# Designing a nanobody against a Nitrospirota peroxiredoxin

The target was a peroxiredoxin from Nitrospirota, possibly a single domain of it: MAAEMLGIMITKYEHPKHIVGIVKAARAAGRPVTIFLTDEGVRFTKDPTFLELITLDGVEISSCDHSRERVGIEEKADGISYGTQYNNAGMLQDSARVLVF

The starting nanobody, numbered sequentially rather than by an antibody scheme: QVQLQESGGGLVQPGGSLTLSCAASGYTDDILLMGWFRQAPGKENEGVAAILIIDNSTTYADSVKGRFTISRDNAKDTVYLRMNSLKPEDTAIYYCASLSYDPVTDDYGEYWGQGTQVTVSS

Here is the predicted structure of the unmutated complex.
């Protein structure tokens, strides 16, 4: 059986090491991961611990552009896709499991 | 930090079955992944089976699919590897491993048991 996609929606800026651990565990188990940052979760785009995930194979990271502007983050991070909440919800629909933080 | 202890290894004939156990103790509050690896004589360490704790999903090496089953106790402290239809090629030292939180370093790391020998021979 093909490994199922794990979707992760992050709405709060808390516990970067725990989130990174979960993503690394999922990748060690062979599951592709897609991450959607929204609301206060977009602050992870400035977190160096979280940003390690950009280089991890099999991980896609997306962020809500409206939330970025609302929290006052001017620059978009390299390696992260920015879009609308509608576009990012479509990516989560393709996931076999979705975790919300 | 977490401590892992394997048990259940032994000598078995081809076609036989064994169940390995891995008991986790010490700091067990935040284990993310538990799994089984094996090392045969003269070979590199290879992954056998793993269980992702957050959703209990399982993965297996192609060489053991359909023959081995990983499962977890509902209490989350013990993981099992049920091995059926054993072949001489399954002869190896089997190690339990985890990706787990270490409160001393405030970070996640890999932790390994001591290993248990499985020998499949006539």
């Amino acid at each position: 059986m093909a490994a199922e996609m794990l979707g992760i929606m992050i709405t709060k800026y808390e516990h970067p090491k725990h989130i990174v651990g979960i993503v690394k565990a999922a990748r060690a188990a062979g599951r592709p991961v897609t991450i959607f940052l929204t609301d206060e979760g977009v602050r992870f785009t400035k977190d160096p611990t979280f940003l390690e995930l950009i280089t991890l194979d099999g991980v896609e990271i997306s962020s809500c552009d409206h939330s970025r502007e609302r929290v006052g983050i001017e620059e978009k991070a390299d390696g992260i896709s920015y879009g609308t909440q509608y576009n990012n919800a479509g990516m989560l629909q393709d996931s076999a499991r979705v975790l919300v933080f | 930090q977490v401590q892992l202890q394997e048990s259940g290894g032994g000598l078995v004939q081809p076609g036989g079955s064994l169940t390995l156990s891995c008991a986790a103790s010490g700091y067990t509050d935040d284990i993310l992944l538990m799994g089984w690896f094996r090392q045969a004589p003269g070979k590199e360490n290879e992954g056998v089976a793993a269980i992702l704790i957050i959703d209990n999903s399982t993965t297996y090496a192609d060489s053991v699919k359909g023959r081995f089953t990983i499962s977890r106790d509902n209490a989350k402290d013990t993981v099992y590897l049920r091995m059926n239809s054993l072949k001489p090629e399954d002869t190896a030292i089997y190690y339990c491993a985890s990706l787990s939180y270490d409160p001393v370093t405030d970070d996640y790391g890999e932790y390994w048991g001591q290993g248990t020998q499985v020998t499949v021979s006539s």

Nothing here was measured; every structure and every effect on binding is a prediction.

## CDR2 and its neighboring loops

With L52I and D55L introduced, the binder's predicted affinity fell sharply. Binder L52 had rested on target A25 and A26, while D55 had formed salt bridges with target R31 and R97. The mutant had no reliable binding pose. Losing the negative charge beside two arginines was a plausible cause, though the two changes could not be separated.

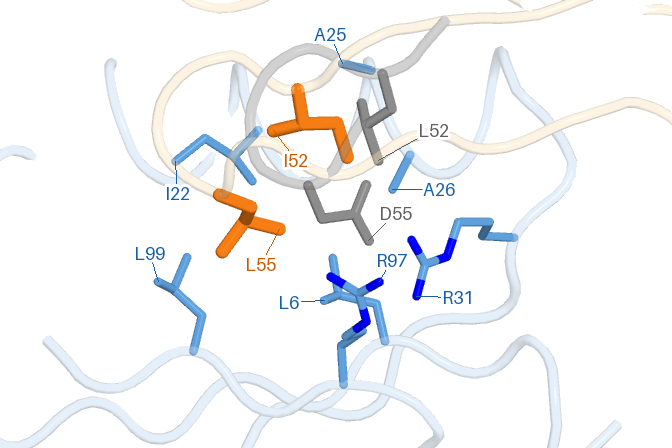
L52I and D55L near target A25, A26, R31 and R97, with old side chains gray, new ones orange and target residues blue. These views use one predicted model apiece and draw its polar contacts as dashes; some don't hold up in repeat predictions, and the text doesn't count them.

The D30N/T105S mutant's computed binding paralleled that of the working design, still the starting sequence. In CDR1, position 30 only grazed target H18 as either residue. In CDR3, T105 had brushed target K17, and serine made no lasting contact. Binder Y108 gained a hydrogen bond to H18 without evident benefit, and neither change was kept.

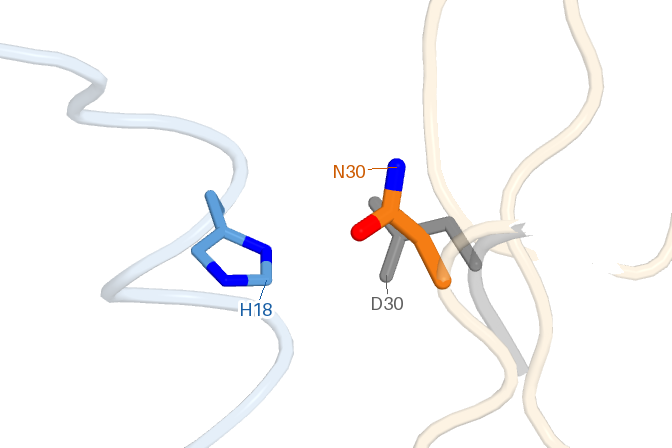
D30N beside target H18.

D55Y with Y108E was predicted to leave the binder far less able to bind, and no dependable pose emerged. Tyrosine could not replace D55's salt bridges, and glutamate removed the CDR3 ring that had lain against target K17, H18 and G21. Either change might have been responsible.

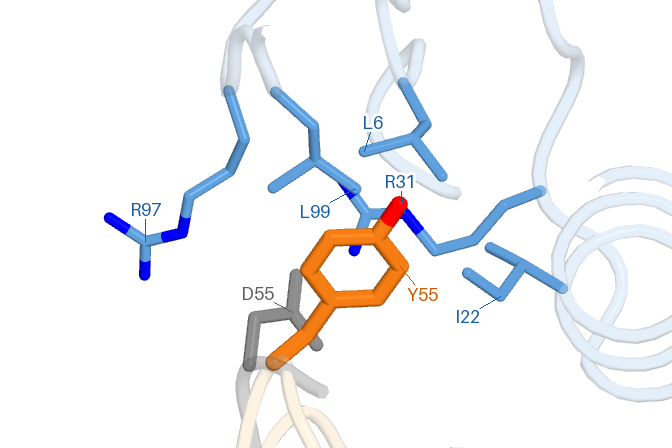
D55Y overlaid on the earlier pose, near target R31 and R97.

Once L52W and I54L went in, modelled affinity dropped steeply, and the binder could not be placed with confidence. L52 had sat on target A25 and A26, and I54 on target I22 and L99. Tryptophan may have been too bulky against the helix, but the altered branching at 54 could also have mattered.

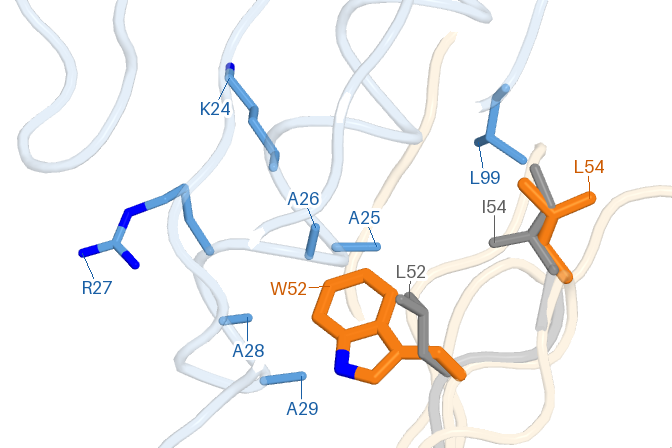
L52W and I54L overlaid on the earlier pose, near target A25, A26 and L99.

The D55S mutant's predicted binding fell far short of the working design's, again without a trustworthy pose. This time the change stood alone. Serine is small and polar, so it should cause little crowding, but it cannot form salt bridges with target R31 and R97. Since all three mutants lacking D55 had fared badly, the charge was probably what mattered.

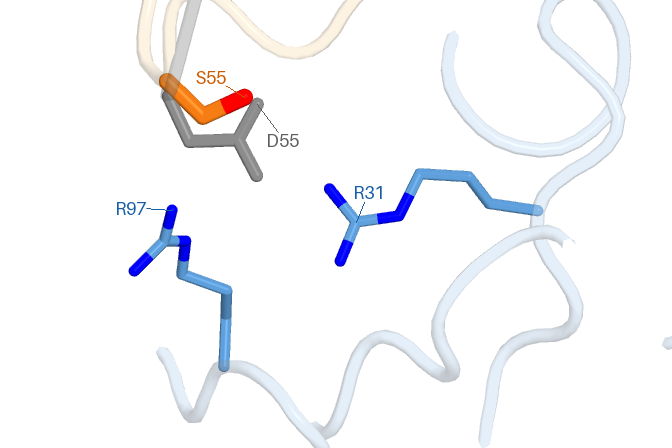
D55S overlaid on the earlier pose, facing target R31 and R97.

## The target helix and the R31 loop

L32I with S57L was expected to make the binder much less able to bind. In CDR1, L32 had packed against target G21 and I22, and in CDR2, S57 had hydrogen-bonded to target R31. With no credible pose for the mutant, the contacts could not show which change was to blame.

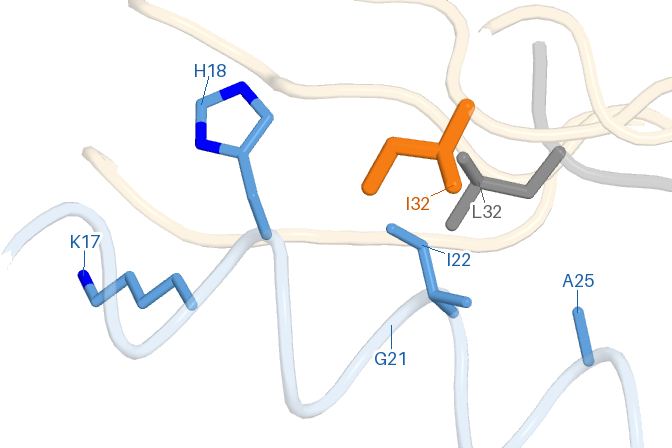
L32I near target G21 and I22.

With L32F and Y108S in place, computed affinity fell a long way, and no convincing pose remained. Both positions had bordered target G21. A glycine lets a partner come close to the helix backbone, so phenylalanine at 32 may have fitted poorly, although serine also gave up the tyrosine's packing at 108.

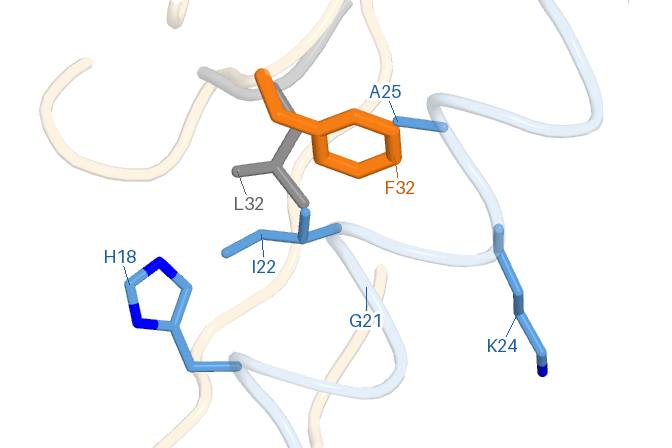
L32F overlaid on the earlier pose, near target G21 and I22.

The Y108N mutant outperformed the working design in predicted binding and took its place. The ring's packing on target K17, H18 and G21 gave way to a hydrogen bond with the K17 backbone. Binder Y101 now packed on K17 and H18, and D107 formed a salt bridge with K17.

Some contacts went: binder I54 left target I22, binder L99 left target K24, and D106 lost its backbone hydrogen bond to K17. The smaller, polar side chain apparently let CDR3 settle around the lysine in a way that outweighed those losses.

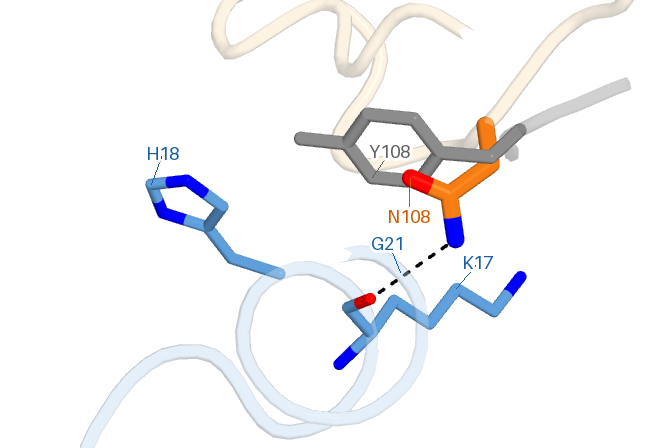
Y108N beside target K17, H18 and G21.

S57L with T58P was predicted to leave the binder better able to bind, and both were carried forward. L57 traded serine's hydrogen bond to target R31 for packing on E4 and R31, whose side chains have nonpolar stretches. T58 had only skimmed target A29, and proline made no stable contact. Binder T59 gained a hydrogen bond to the A29 backbone and packing on R31, while D106 packed on K17.

Proline may have steadied the end of CDR2, but neither change was tested alone. S57L's earlier poor showing therefore seemed to reflect its partner, L32I, or the different background.

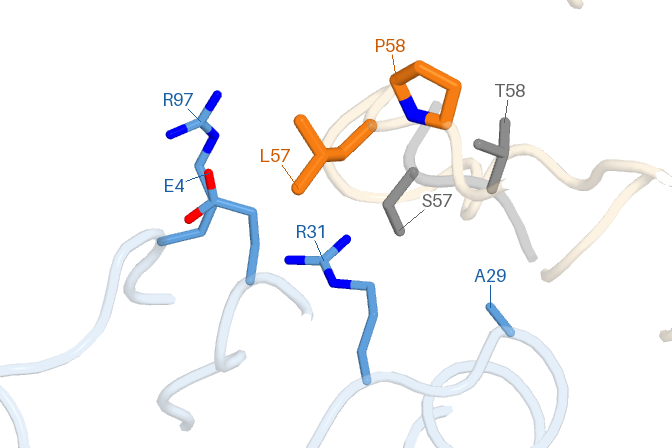
S57L and T58P near target E4, A29 and R31.

## Around target K17 and R31

With D106Y introduced, predicted affinity dropped sharply. In CDR3, D106 had packed against target K17, whereas tyrosine hardly reached it. The change also removed a negative charge near the lysine, so a small acidic residue probably suited this spot better than a large neutral ring. D106 stayed.

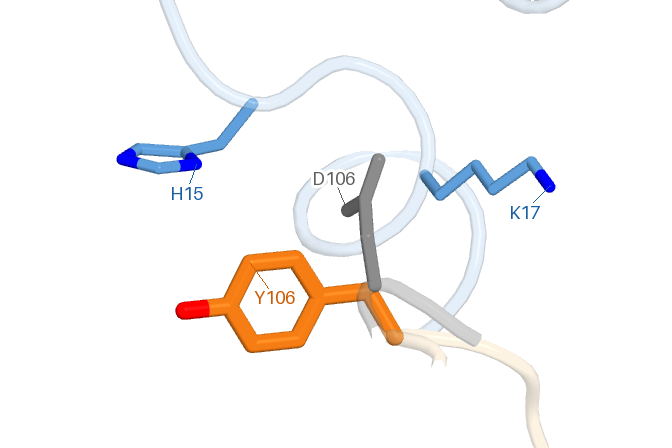
D106Y near target H15 and K17.

The L57M mutant's modelled binding matched the working design's. Methionine lay against target E4 and R31 just as leucine had, suggesting that either nonpolar side chain could cover this patch. Leucine was retained.

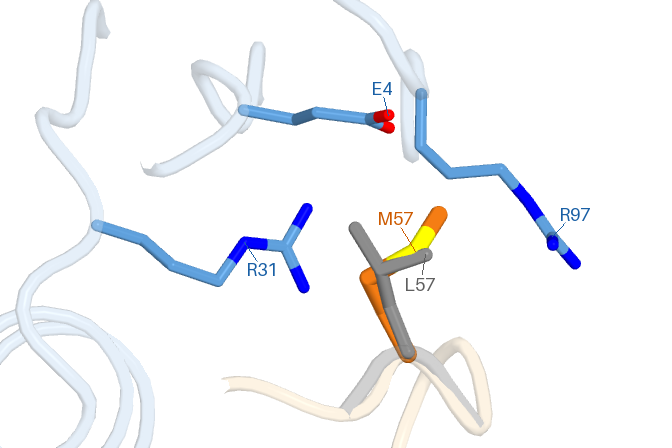
L57M beside target E4, R31 and R97.

## Along the helix face

L32Y with L33M was predicted to leave the binder less able to bind. Y32 kept leucine's contacts with target G21 and I22 and added H18. M33 packed on target A29, where leucine had only skimmed A25, A28 and A29. In CDR3, however, Y101 and D106 stopped packing on target K17, although D106 gained a salt bridge to it. Extra bulk in CDR1 may have disturbed that grip, and the pair was dropped.

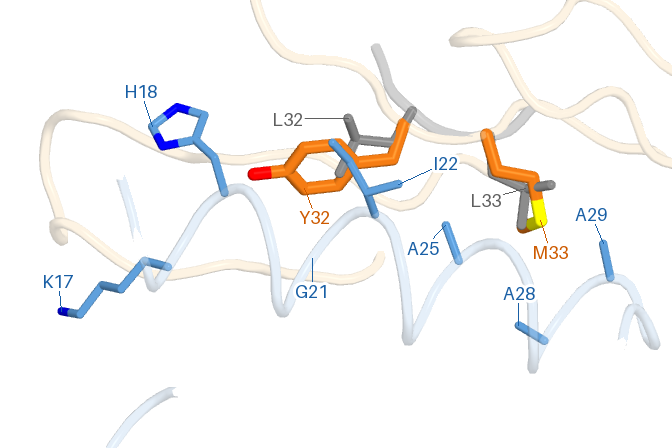
L32Y and L33M along target H18, G21, I22, A25 and A29.

With L52M alone, computed affinity held steady. Methionine preserved the packing on target A25 and A26 and extended to R31, while binder T59 picked up contact with target E4. A flexible chain seemed to fit here, but the extra contacts brought no clear gain, so L52 remained.

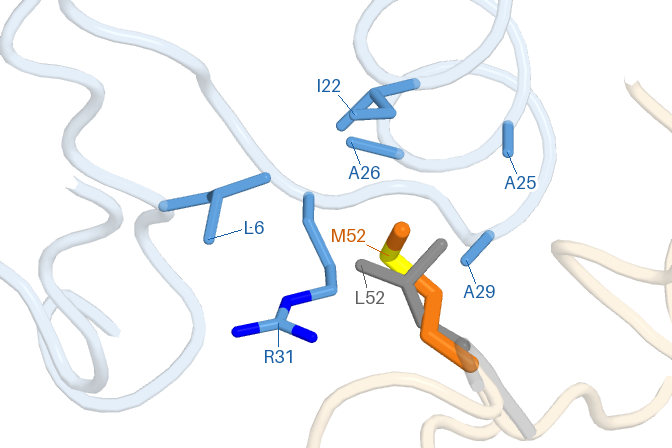
L52M against target A25, A26 and R31.

The N108Y mutant, which restored the original tyrosine, underperformed the working design in predicted binding. The ring now packed on target V20, G21 and K24 and hydrogen-bonded to K24, and binder L99 regained K24 too. The price was N108's hydrogen bond to the K17 backbone and D106's packing on K17. The hold on K17 appeared to be worth more, and asparagine stayed.

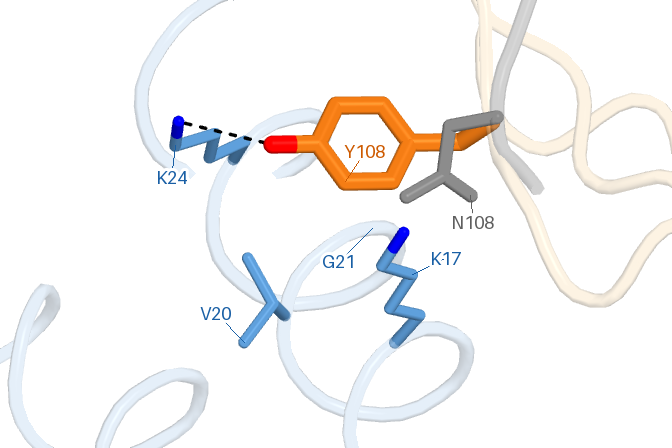
N108Y near target K17, V20, G21 and K24.

## The rim of the interface

D30H with L52M was expected to leave the binder just as able to bind. Position 30 made no lasting target contact as aspartate or histidine. M52 again touched target A25, A26 and R31, and binder T59 again reached E4. As this mirrored L52M alone, histidine seemed to add nothing, and neither change was kept.

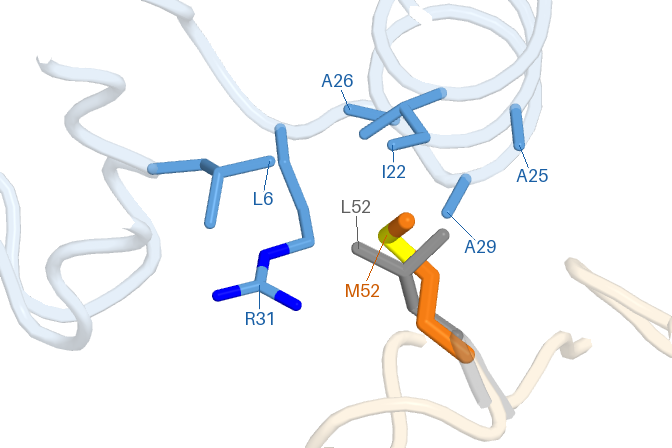
L52M near target A25, A26 and R31.

With D29S and E110W introduced, predicted affinity rose, and both were adopted. Neither D29 in CDR1 nor E110 in CDR3 had held a steady target contact, and S29 made none either. W110 packed on target A28, and binder L99 recovered its contact with target K24. The tryptophan plausibly extended the nonpolar cover along the helix, though an indirect contribution from D29S could not be excluded.

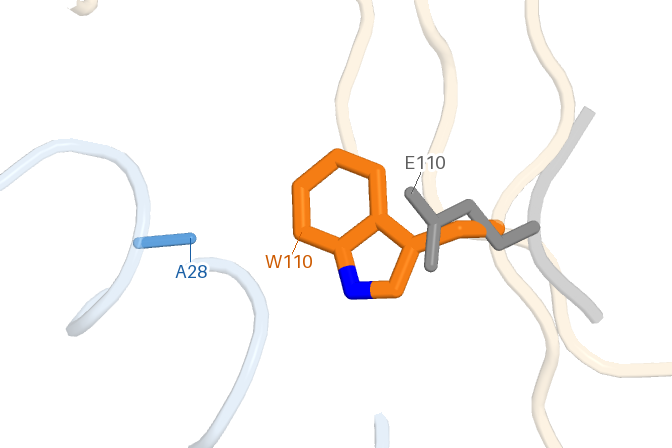
E110W beside target A28.

That mutant was the best design overall, carrying D29S, S57L, T58P, Y108N and E110W. Its predicted binding was far better than the starting nanobody's, although the modelled interface was only moderately confident.

Its sequence: QVQLQESGGGLVQPGGSLTLSCAASGYTSDILLMGWFRQAPGKENEGVAAILIIDNLPTYADSVKGRFTISRDNAKDTVYLRMNSLKPEDTAIYYCASLSYDPVTDDNGWYWGQGTQVTVSS

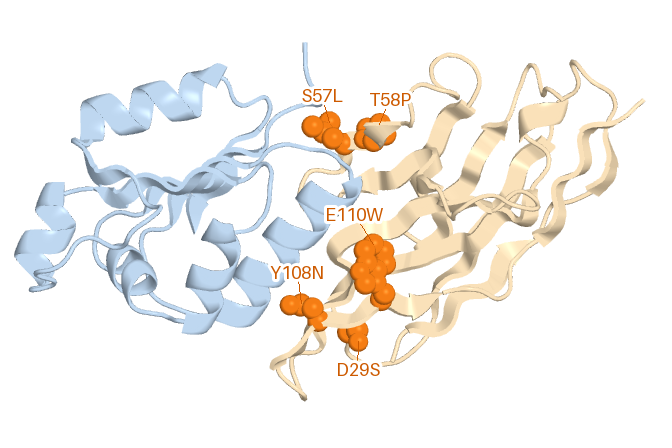
The final complex, with the target pale blue, the binder pale orange and side chains that differ from the start as orange spheres.

## What this target wants from a binder

The predictions favored an acidic residue at binder position 55, facing target R31 and R97. In the final model, D55 formed a salt bridge with R31 and packed on R97. Beside it, leucine or methionine suited position 57, leucine having arrived together with P58, and T59 hydrogen-bonded to the target A29 backbone.

The glycine- and alanine-rich helix face appeared to want close aliphatic packing. Binder L32 covered target G21 and I22, L33 covered A25 and A29, and leucine or methionine at 52 covered A25 and A26. Binder I54 met target I22 and L99, while binder L99 met target K24 and A25. At the rim there was room for tryptophan at 110, against target A28.

Target K17 was best held by a CDR3 cluster: an aromatic Y101, acidic D106 and D107, and a compact asparagine at 108 bonding to the lysine's backbone.

The predictions argued against removing the charge at 55 and against tyrosine at 106 or 108. Aromatics at 32 or 52, and isoleucine at either, also looked risky, though they were tested only alongside other changes. Changes at 30 and 105 offered little, and added contacts did not pay when they came with a looser hold on K17.